User: A helix phenylalanine flanked by glutamates stands out on this target, a CARD domain-containing protein from Oryzias melastigma. I have a nanobody design against it, numbered sequentially along each chain.

Target: MKDHEQQNSSLHTEKLRRKRLAFIEKVSHPTLNTLLLKMCQCGVITSSEEENIRAENHRSERARLLWDTVTNKGASSILIEKLKDEDEFCFEYLILNCSQF

Starting nanobody: QVQLVESGGGLVQAGGSLRLSCTASGYISSLNILAWYRQAPGKERELVAAIFRNGRTEYADSVKGRFTISRDNTKNTVSLQMDSLKPEDTAVYYCNALRINRATADAIDFWGQGTQVTVSS

Folding the sequences together gives this model.
């Protein structure tokens, strides 16, 4: 039998990976731009980081860079909370894609 | 809690139509996402269609333009209209529902028992 702690850790990692993929797939340019502004306003990312992320013109690359920058700072929960308020569909799409496994 | 019961499966010739129905024992309006999944023999279960509380829908590419998901909150049902059926649509179809706790972002999912759809050539 798998260790309960090991099984829970693997499930958490897989759910986070699925949320990342769903975010990159479905988040819109307007939502991305709003999230960028809010992450900078709340101090999660610096003005320099915001400028670098905004310089990415392709939607999916900008989404990837935003998600990874915020996650590397341990602030994914703040990003998801702002997403929930800004784009409920995208938020629910993330949950759909991580709850099935 | 929430129980889901599918009906409407069966045998149909290619090019034909079927309508699947799923009735919920609880209030369907409290569920964030309603969906249909399918699983063919030897294959992994895959999402076919989903309908969100705001009415937005998502479809697998293989069924776009042929399948339509809908919900009726007053009858506590979610339906899948399947038109222009192909042999590759043969599978067990499962009704699924997700209740999302907005505070925790956690979800509880509910599954039906499945209904067989068989499309003959």
């Amino acid at each position: 039998m798998k260790d309960h702690e090991q099984q829970n850790s693997s499930l958490h990692t897989e759910k986070l990976r699925r949320k990342r993929l769903a975010f990159i797939e479905k988040v819109s340019h307007p939502t991305l731009n709003t999230l960028l502004l809010k992450m900078c306003q709340c101090g999660v990312i610096t003005s320099s980081e915001e400028e670098n992320i905004r310089a990415e013109n392709h939607r999916s690359e900008r989404a990837r860079l935003l998600w990874d920058t915020v996650t590397n700072k341990g602030a994914s929960s703040i990003l998801i909370e702002k997403l929930k308020d800004e784009d409920e569909f995208c938020f629910e799409y993330l949950i759909l894609n991580c709850s099935q496994f | 809690q929430v129980q889901l019961v599918e009906s409407g499966g069966g045998l149909v010739q290619a090019g034909g139509s079927l309508r699947l129905s799923c009735t919920a024992s609880g209030y369907i309006s409290s569920l964030n996402i309603l969906a249909w999944y399918r699983q063919a023999p030897g294959k992994e279960r895959e999402l076919v269609a989903a309908i969100f509380r705001n009415g937005r829908t998502e479809y697998a590419d293989s069924v776009k333009g042929r399948f339509t998901i809908s919900r009726d909150n007053t009858k506590n049902t979610v339906s899948l209209q399947m038109d222009s059926l192909k042999p590759e649509d043969t599978a067990v179809y499962y009704c699924n529902a997700l209740r999302i706790n907005r505070a925790t972002a956690d979800a509880i999912d509910f599954w039906g028992q499945g209904t067989q759809v068989t499309v003959s050539s």

How are mutations judged?

Expert: Structures and binding effects alike are computed, not measured. Each step mutates the template, the best nanobody so far. Mutated positions are always the binder's, and the residues they contact are the target's.

User: Can you tell me whether I to Y at position 33 with R to L at position 56 improves or worsens binding? I33 in CDR1 rests on E92 and L96, and R56 in CDR2 on F89.

Expert: It is predicted to worsen it greatly, with no reliable pose. Tyrosine may be too bulky here, but either mutation could be responsible.

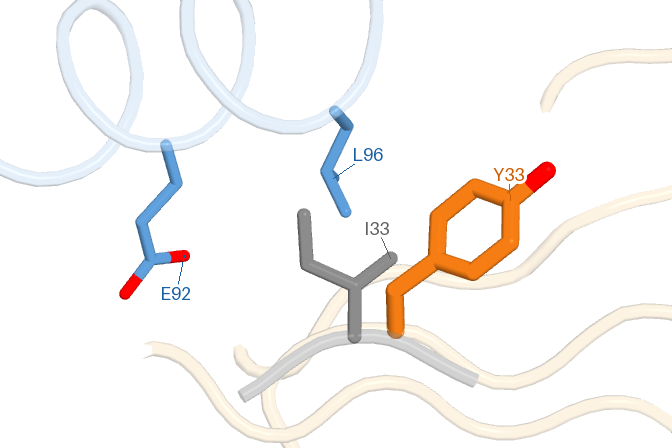
I to Y at position 33 beside target E92 and L96, with the old side chain gray, the new one orange and target residues blue. Only one of the repeated predictions is pictured each time, with dashes for its possible hydrogen bonds; a bond that most other predictions lack is treated as absent in the text.

User: Do I to S at position 33, E to K at position 58 and R to Y at position 102 gain affinity? E58 pairs with K26 and touches F89 and Y93. R102 in CDR3 contacts K84 and forms salt bridges with D85 and E88.

Expert: No, predicted affinity drops sharply, and the model cannot place the binder confidently. Serine offers less nonpolar surface and lysine could repel K26, though the three effects are inseparable.

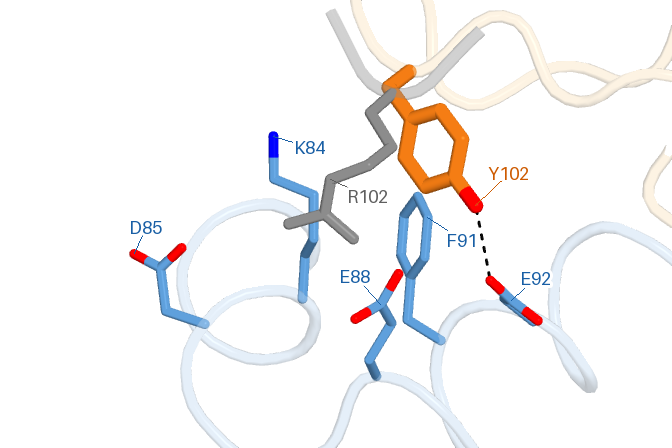
R to Y at position 102, with target K84, D85, E88, F91 and E92.

User: Evaluate F to Y at position 52 with L to S at position 98. F52 in CDR2 lies against F89, E92 and Y93, and L98 in CDR3 against L96 and S99.

Expert: It probably underperforms the template by far. No convincing pose emerges, perhaps because both mutations bring hydroxyls to largely nonpolar contacts.

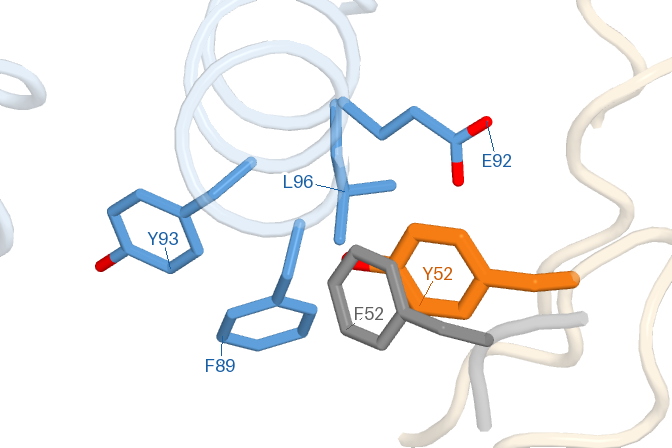
F to Y at position 52, with target F89, E92, Y93 and L96.

User: Does L to W at position 98 with D to H at position 109 help or hurt? L98 sits on L96 and S99, which D109 only grazes.

Expert: It hurts predicted binding. W98 keeps leucine's partners and H109 brushes F101, so the contacts don't explain the decline.

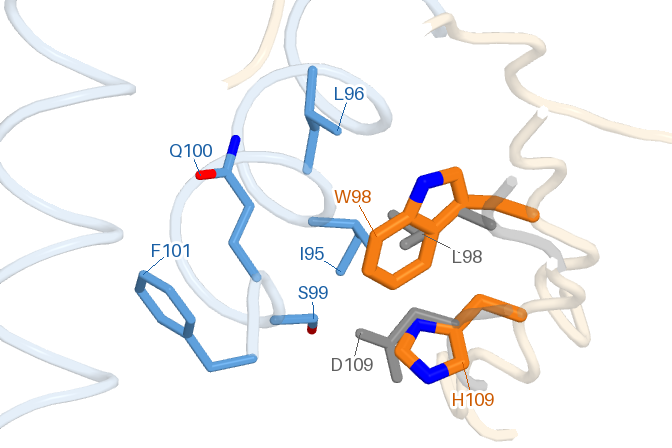
L to W at position 98 and D to H at position 109, with target I95, L96, S99, Q100 and F101.

User: Is F to P at position 52 with R to A at position 102 a gain in affinity? F52 covers F89, E92 and Y93, while R102 engages K84, D85 and E88.

Expert: No, the predicted loss is large, with no dependable pose. Removing an aromatic ring and the salt bridges together probably leaves too little to anchor the binder.

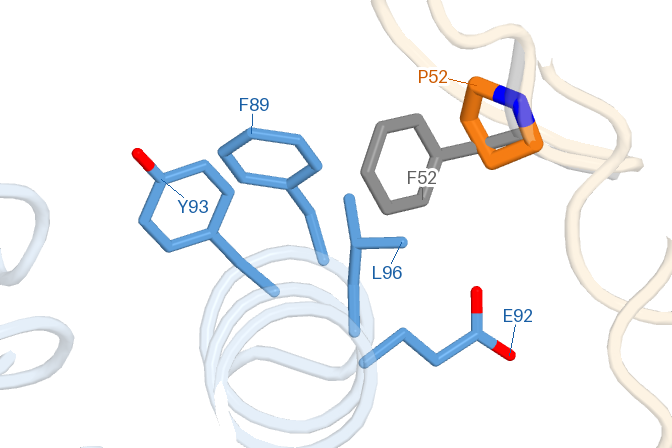
F to P at position 52, overlaid on the template's pose, with target F89, E92, Y93 and L96.

User: Assess L to F at position 98, R to K at position 102 and A to L at position 107. L98 touches L96 and S99, R102 bridges D85 and E88 beside K84, and A107 skims I95.

Expert: They probably underperform the template. L107 reaches I95, but F98 loses L96, and K102 keeps only a backbone hydrogen bond to K84. Retaining the charge does not retain the salt bridges, and these losses likely outweigh the new contact.

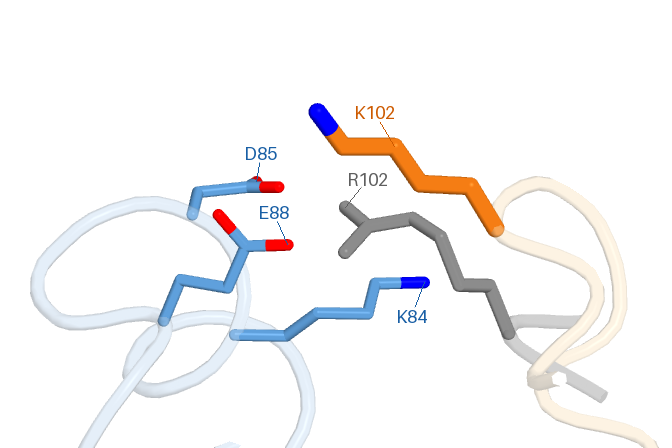
R to K at position 102, with target K84, D85 and E88.

User: Can you tell me how L to V at position 34 with N to K at position 54 changes binding? L34 has no steady contact, and N54 hardly reaches F89.

Expert: It improves predicted binding and becomes the template. V34 stays off the interface, while K54 forms a salt bridge with E88. That charge pair is the likelier cause, though it is not tested alone.

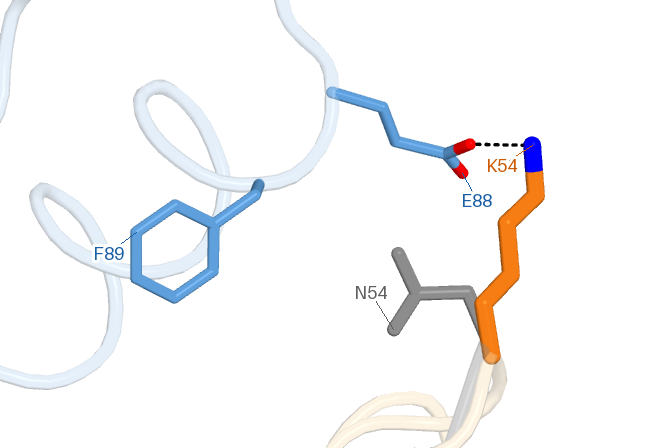
N to K at position 54, with target E88 and F89.

User: Do R to N at position 56, R to Y at position 102 and D to Y at position 109 raise affinity? R56 lies on F89 near the like-charged K26, R102 holds K84, D85 and E88, and D109 grazes Q100.

Expert: Yes, predicted affinity improves, and all three carry forward. N56 keeps F89 without the charge conflict. Y102 trades salt bridges for packing against K84, E88, F91 and E92, plus a hydrogen bond to E92. Y109 hydrogen-bonds to the I95 backbone and rests on C98 and S99. Broader coverage plausibly helps, and the earlier failure involving Y102 may reflect its companion mutations.

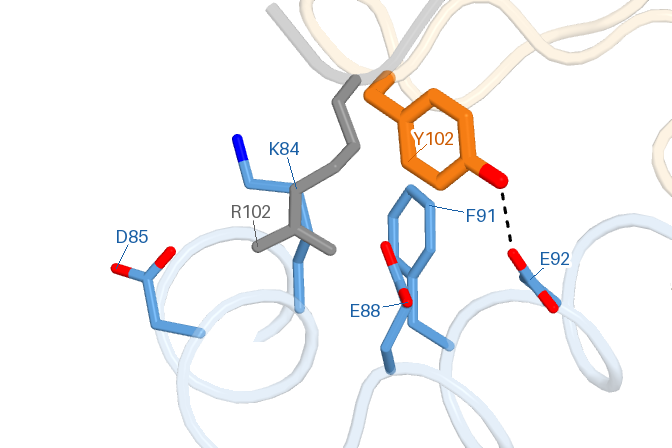
R to Y at position 102, with target K84, D85, E88, F91 and E92.

User: Evaluate N to F at position 56 with L to M at position 98. N56 touches F89, and L98 now sits on I95 and L96.

Expert: It probably falls far below the template. F56 keeps F89, M98 exchanges I95 for S99, and the binder's Y102 no longer packs against E92. Methionine may fit less snugly, though these shifts seem modest for such a drop.

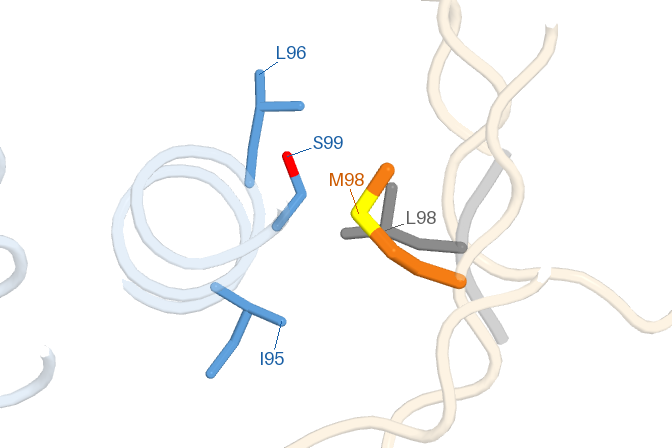
L to M at position 98, with target I95, L96 and S99.

User: Does T to I at position 57 with A to S at position 103 improve or worsen binding? Neither old residue steadily touches the target.

Expert: It improves the prediction, giving a new template. The new residues make no steady contact either, so the interface offers no explanation.

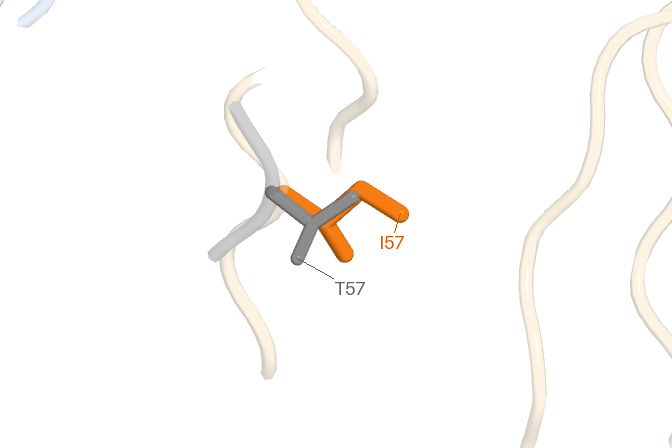
T to I at position 57, with no target residue close enough to draw.

User: Are A to L at position 50, L to A at position 98 and D to I at position 106 an affinity gain? A50 brushes L96, L98 covers I95 and L96, and D106 pairs with K15.

Expert: No, predicted affinity falls steeply. None of the replacements holds a steady contact. Losing both nonpolar packing and a salt bridge probably outweighs the polar contacts gained elsewhere.

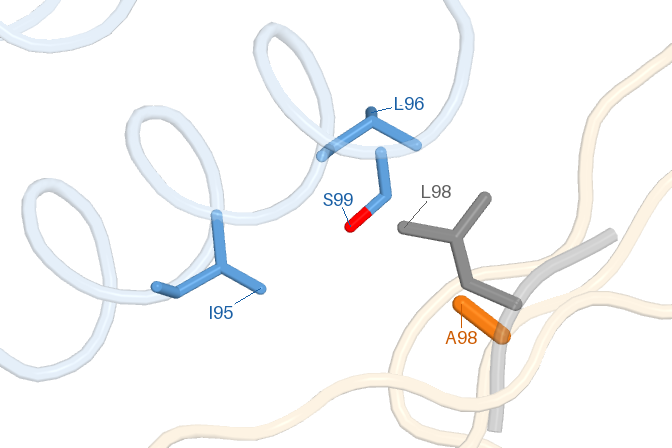
L to A at position 98, with target I95, L96 and S99.

User: How does N to W at position 56 with N to E at position 96 compare with the template? N56 touches F89, and the binder's N96 hydrogen-bonds to S99.

Expert: It probably outperforms the template and so replaces it. E96 keeps the bond, W56 spans E88 and F89, and the binder's K54 now also packs against E88. The broad indole may help, although the two mutations share the credit.

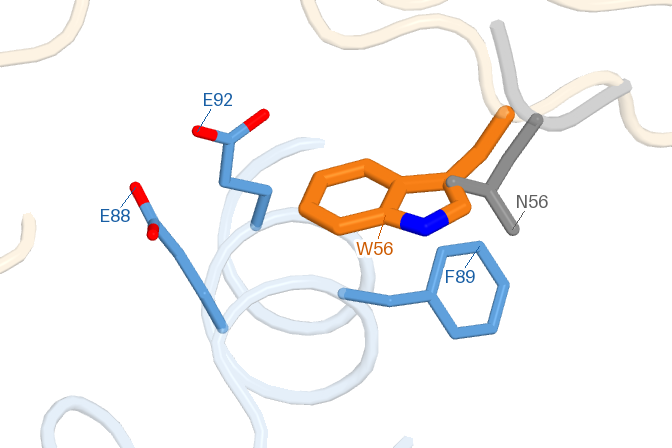
N to W at position 56, with target E88, F89 and E92.

User: Can you tell me whether N to R at position 32, I to H at position 33 and F to R at position 52 help or hurt? N32 grazes E92, I33 rests on E92 and L96, and F52 on F89 and E92.

Expert: They hurt predicted binding severely, leaving no trustworthy pose. Positive charge might seem to suit E92, but the lost nonpolar packing probably matters more.

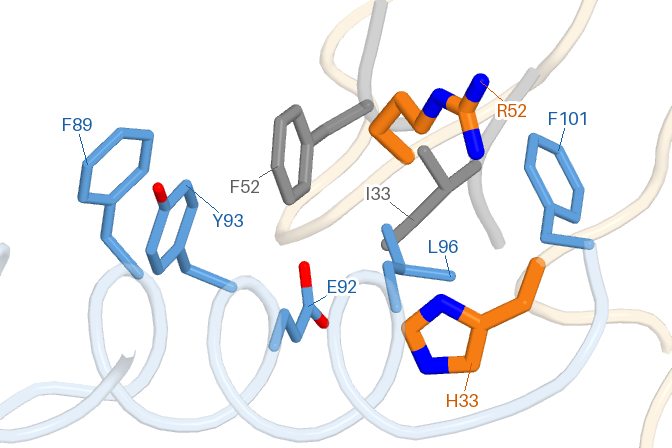
F to R at position 52 and I to H at position 33, with target F89, E92, Y93, L96 and F101.

User: Does W to G at position 56 with L to K at position 98 gain affinity? W56 covers E88 and F89, and L98 covers I95 and L96.

Expert: No, predicted affinity is much lower, and the pose shifts. G56 loses contact, while K98 touches L96 and bonds to its backbone but leaves I95. Weakening two nonpolar supports probably lets the binder slide.

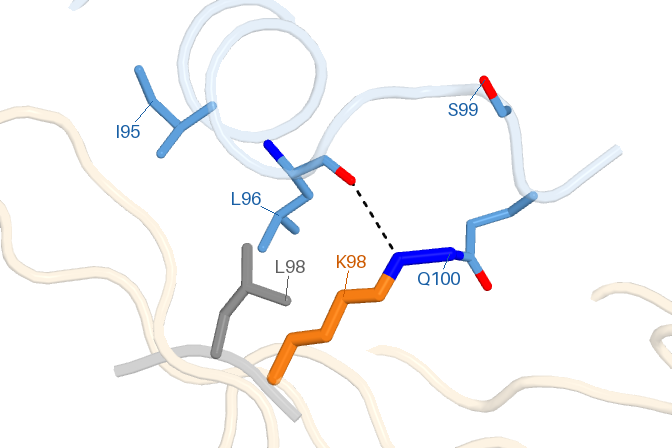
L to K at position 98, with target I95, L96, S99 and Q100.

User: Evaluate F to I at position 52 with I to M at position 100. F52 meets F89 and E92, and I100 meets E92 and I95.

Expert: It probably trails the template badly. I52 keeps both partners, but M100 loses E92, and the binder's E58 leaves Y93. Shape may matter beyond hydrophobicity alone.

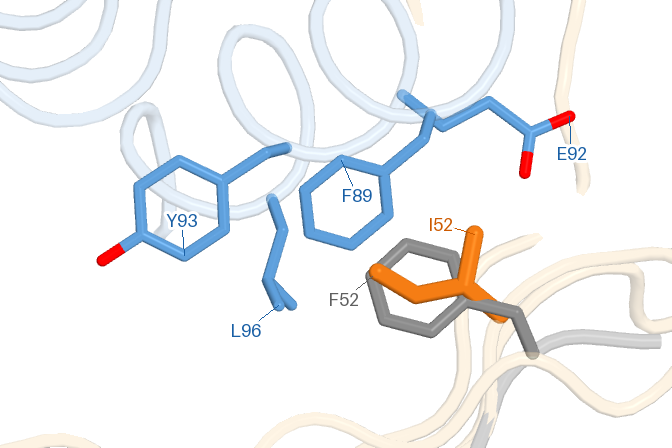
F to I at position 52, with target F89, E92, Y93 and L96.

User: Does N to H at position 32 with E to H at position 96 improve or worsen binding? N32 skims E92, and E96 hydrogen-bonds to S99.

Expert: Neither; the prediction looks neutral, so the template stays. H32 remains marginal, while H96 keeps the bond and leans on S99, suggesting that a negative charge is unnecessary there.

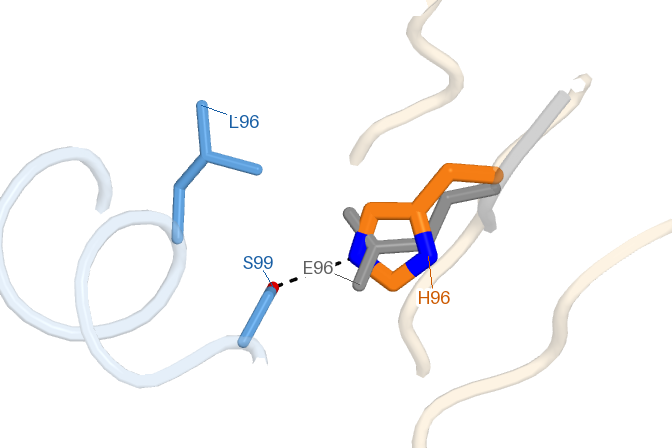
E to H at position 96, with target L96 and S99.

User: Is E to H at position 96 with I to L at position 100 a gain in affinity? E96 bonds to S99, and I100 lies on E92 and I95.

Expert: No, predicted affinity is about unchanged, and the template stands. H96 again bonds to S99 and L100 keeps both partners, so either branched side chain appears to fit.

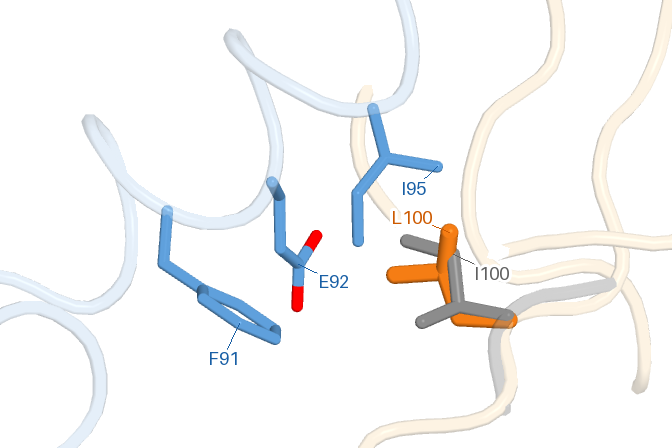
I to L at position 100, with target F91, E92 and I95.

User: Assess L to P at position 98 with D to R at position 106. L98 rests on I95 and L96, and D106 forms a salt bridge with K15.

Expert: It probably underperforms the template by a wide margin. P98 retains only L96, and R106 has no steady partner. Proline may distort CDR3, and reversing the charge forfeits the salt bridge.

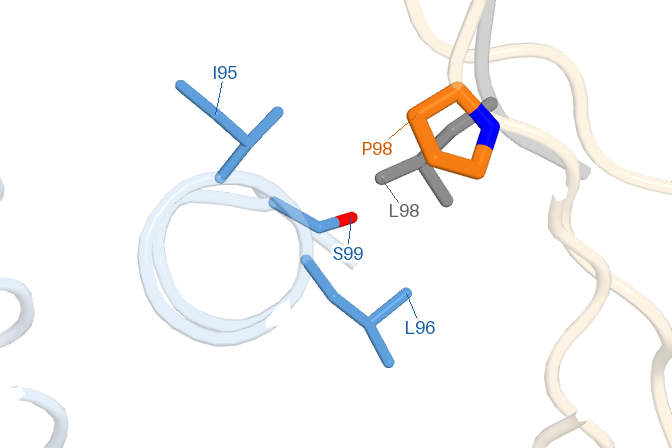
L to P at position 98, with target I95, L96 and S99.

User: Which design is best overall, and what does this target want?

Expert: The best carries V34, K54, W56, I57, E96, Y102, S103 and Y109. It has a confidently modelled interface and is predicted to bind far better than the start.

Final nanobody: QVQLVESGGGLVQAGGSLRLSCTASGYISSLNIVAWYRQAPGKERELVAAIFRKGWIEYADSVKGRFTISRDNTKNTVSLQMDSLKPEDTAVYYCEALRINYSTADAIYFWGQGTQVTVSS

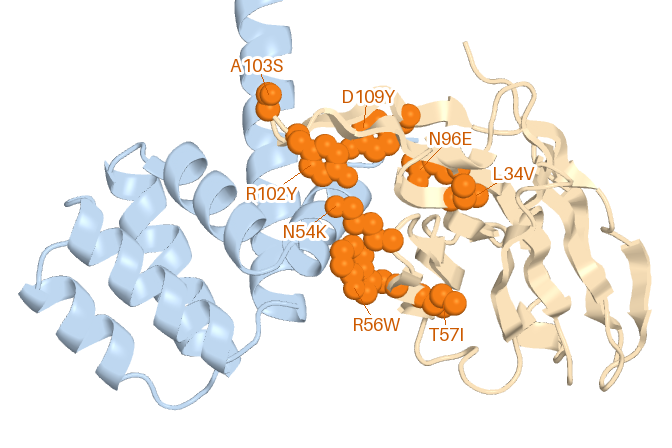
The final complex, with the target pale blue, the binder pale orange and side chains that differ from the start as orange spheres.

The predictions favor a nonpolar core along the target's helical face: binder I33 against E92 and L96, F52 against F89 and E92, L98 against I95 and L96, and isoleucine or leucine at position 100. Every variant replacing I33, F52 or L98 fares worse, though always alongside other mutations.

Around that core, they favor binder W56 over E88 and F89, Y102 against K84, F91 and E92, and Y109 near I95 and C98. Binder position 96 suits a hydrogen-bonding partner for S99. Charges look best in complementary pairs: binder K54 with target E88, E58 with K26, and D106 with K15. They argue against reversing the charges at binder positions 58 and 106, and against making the core smaller, bulkier or more polar.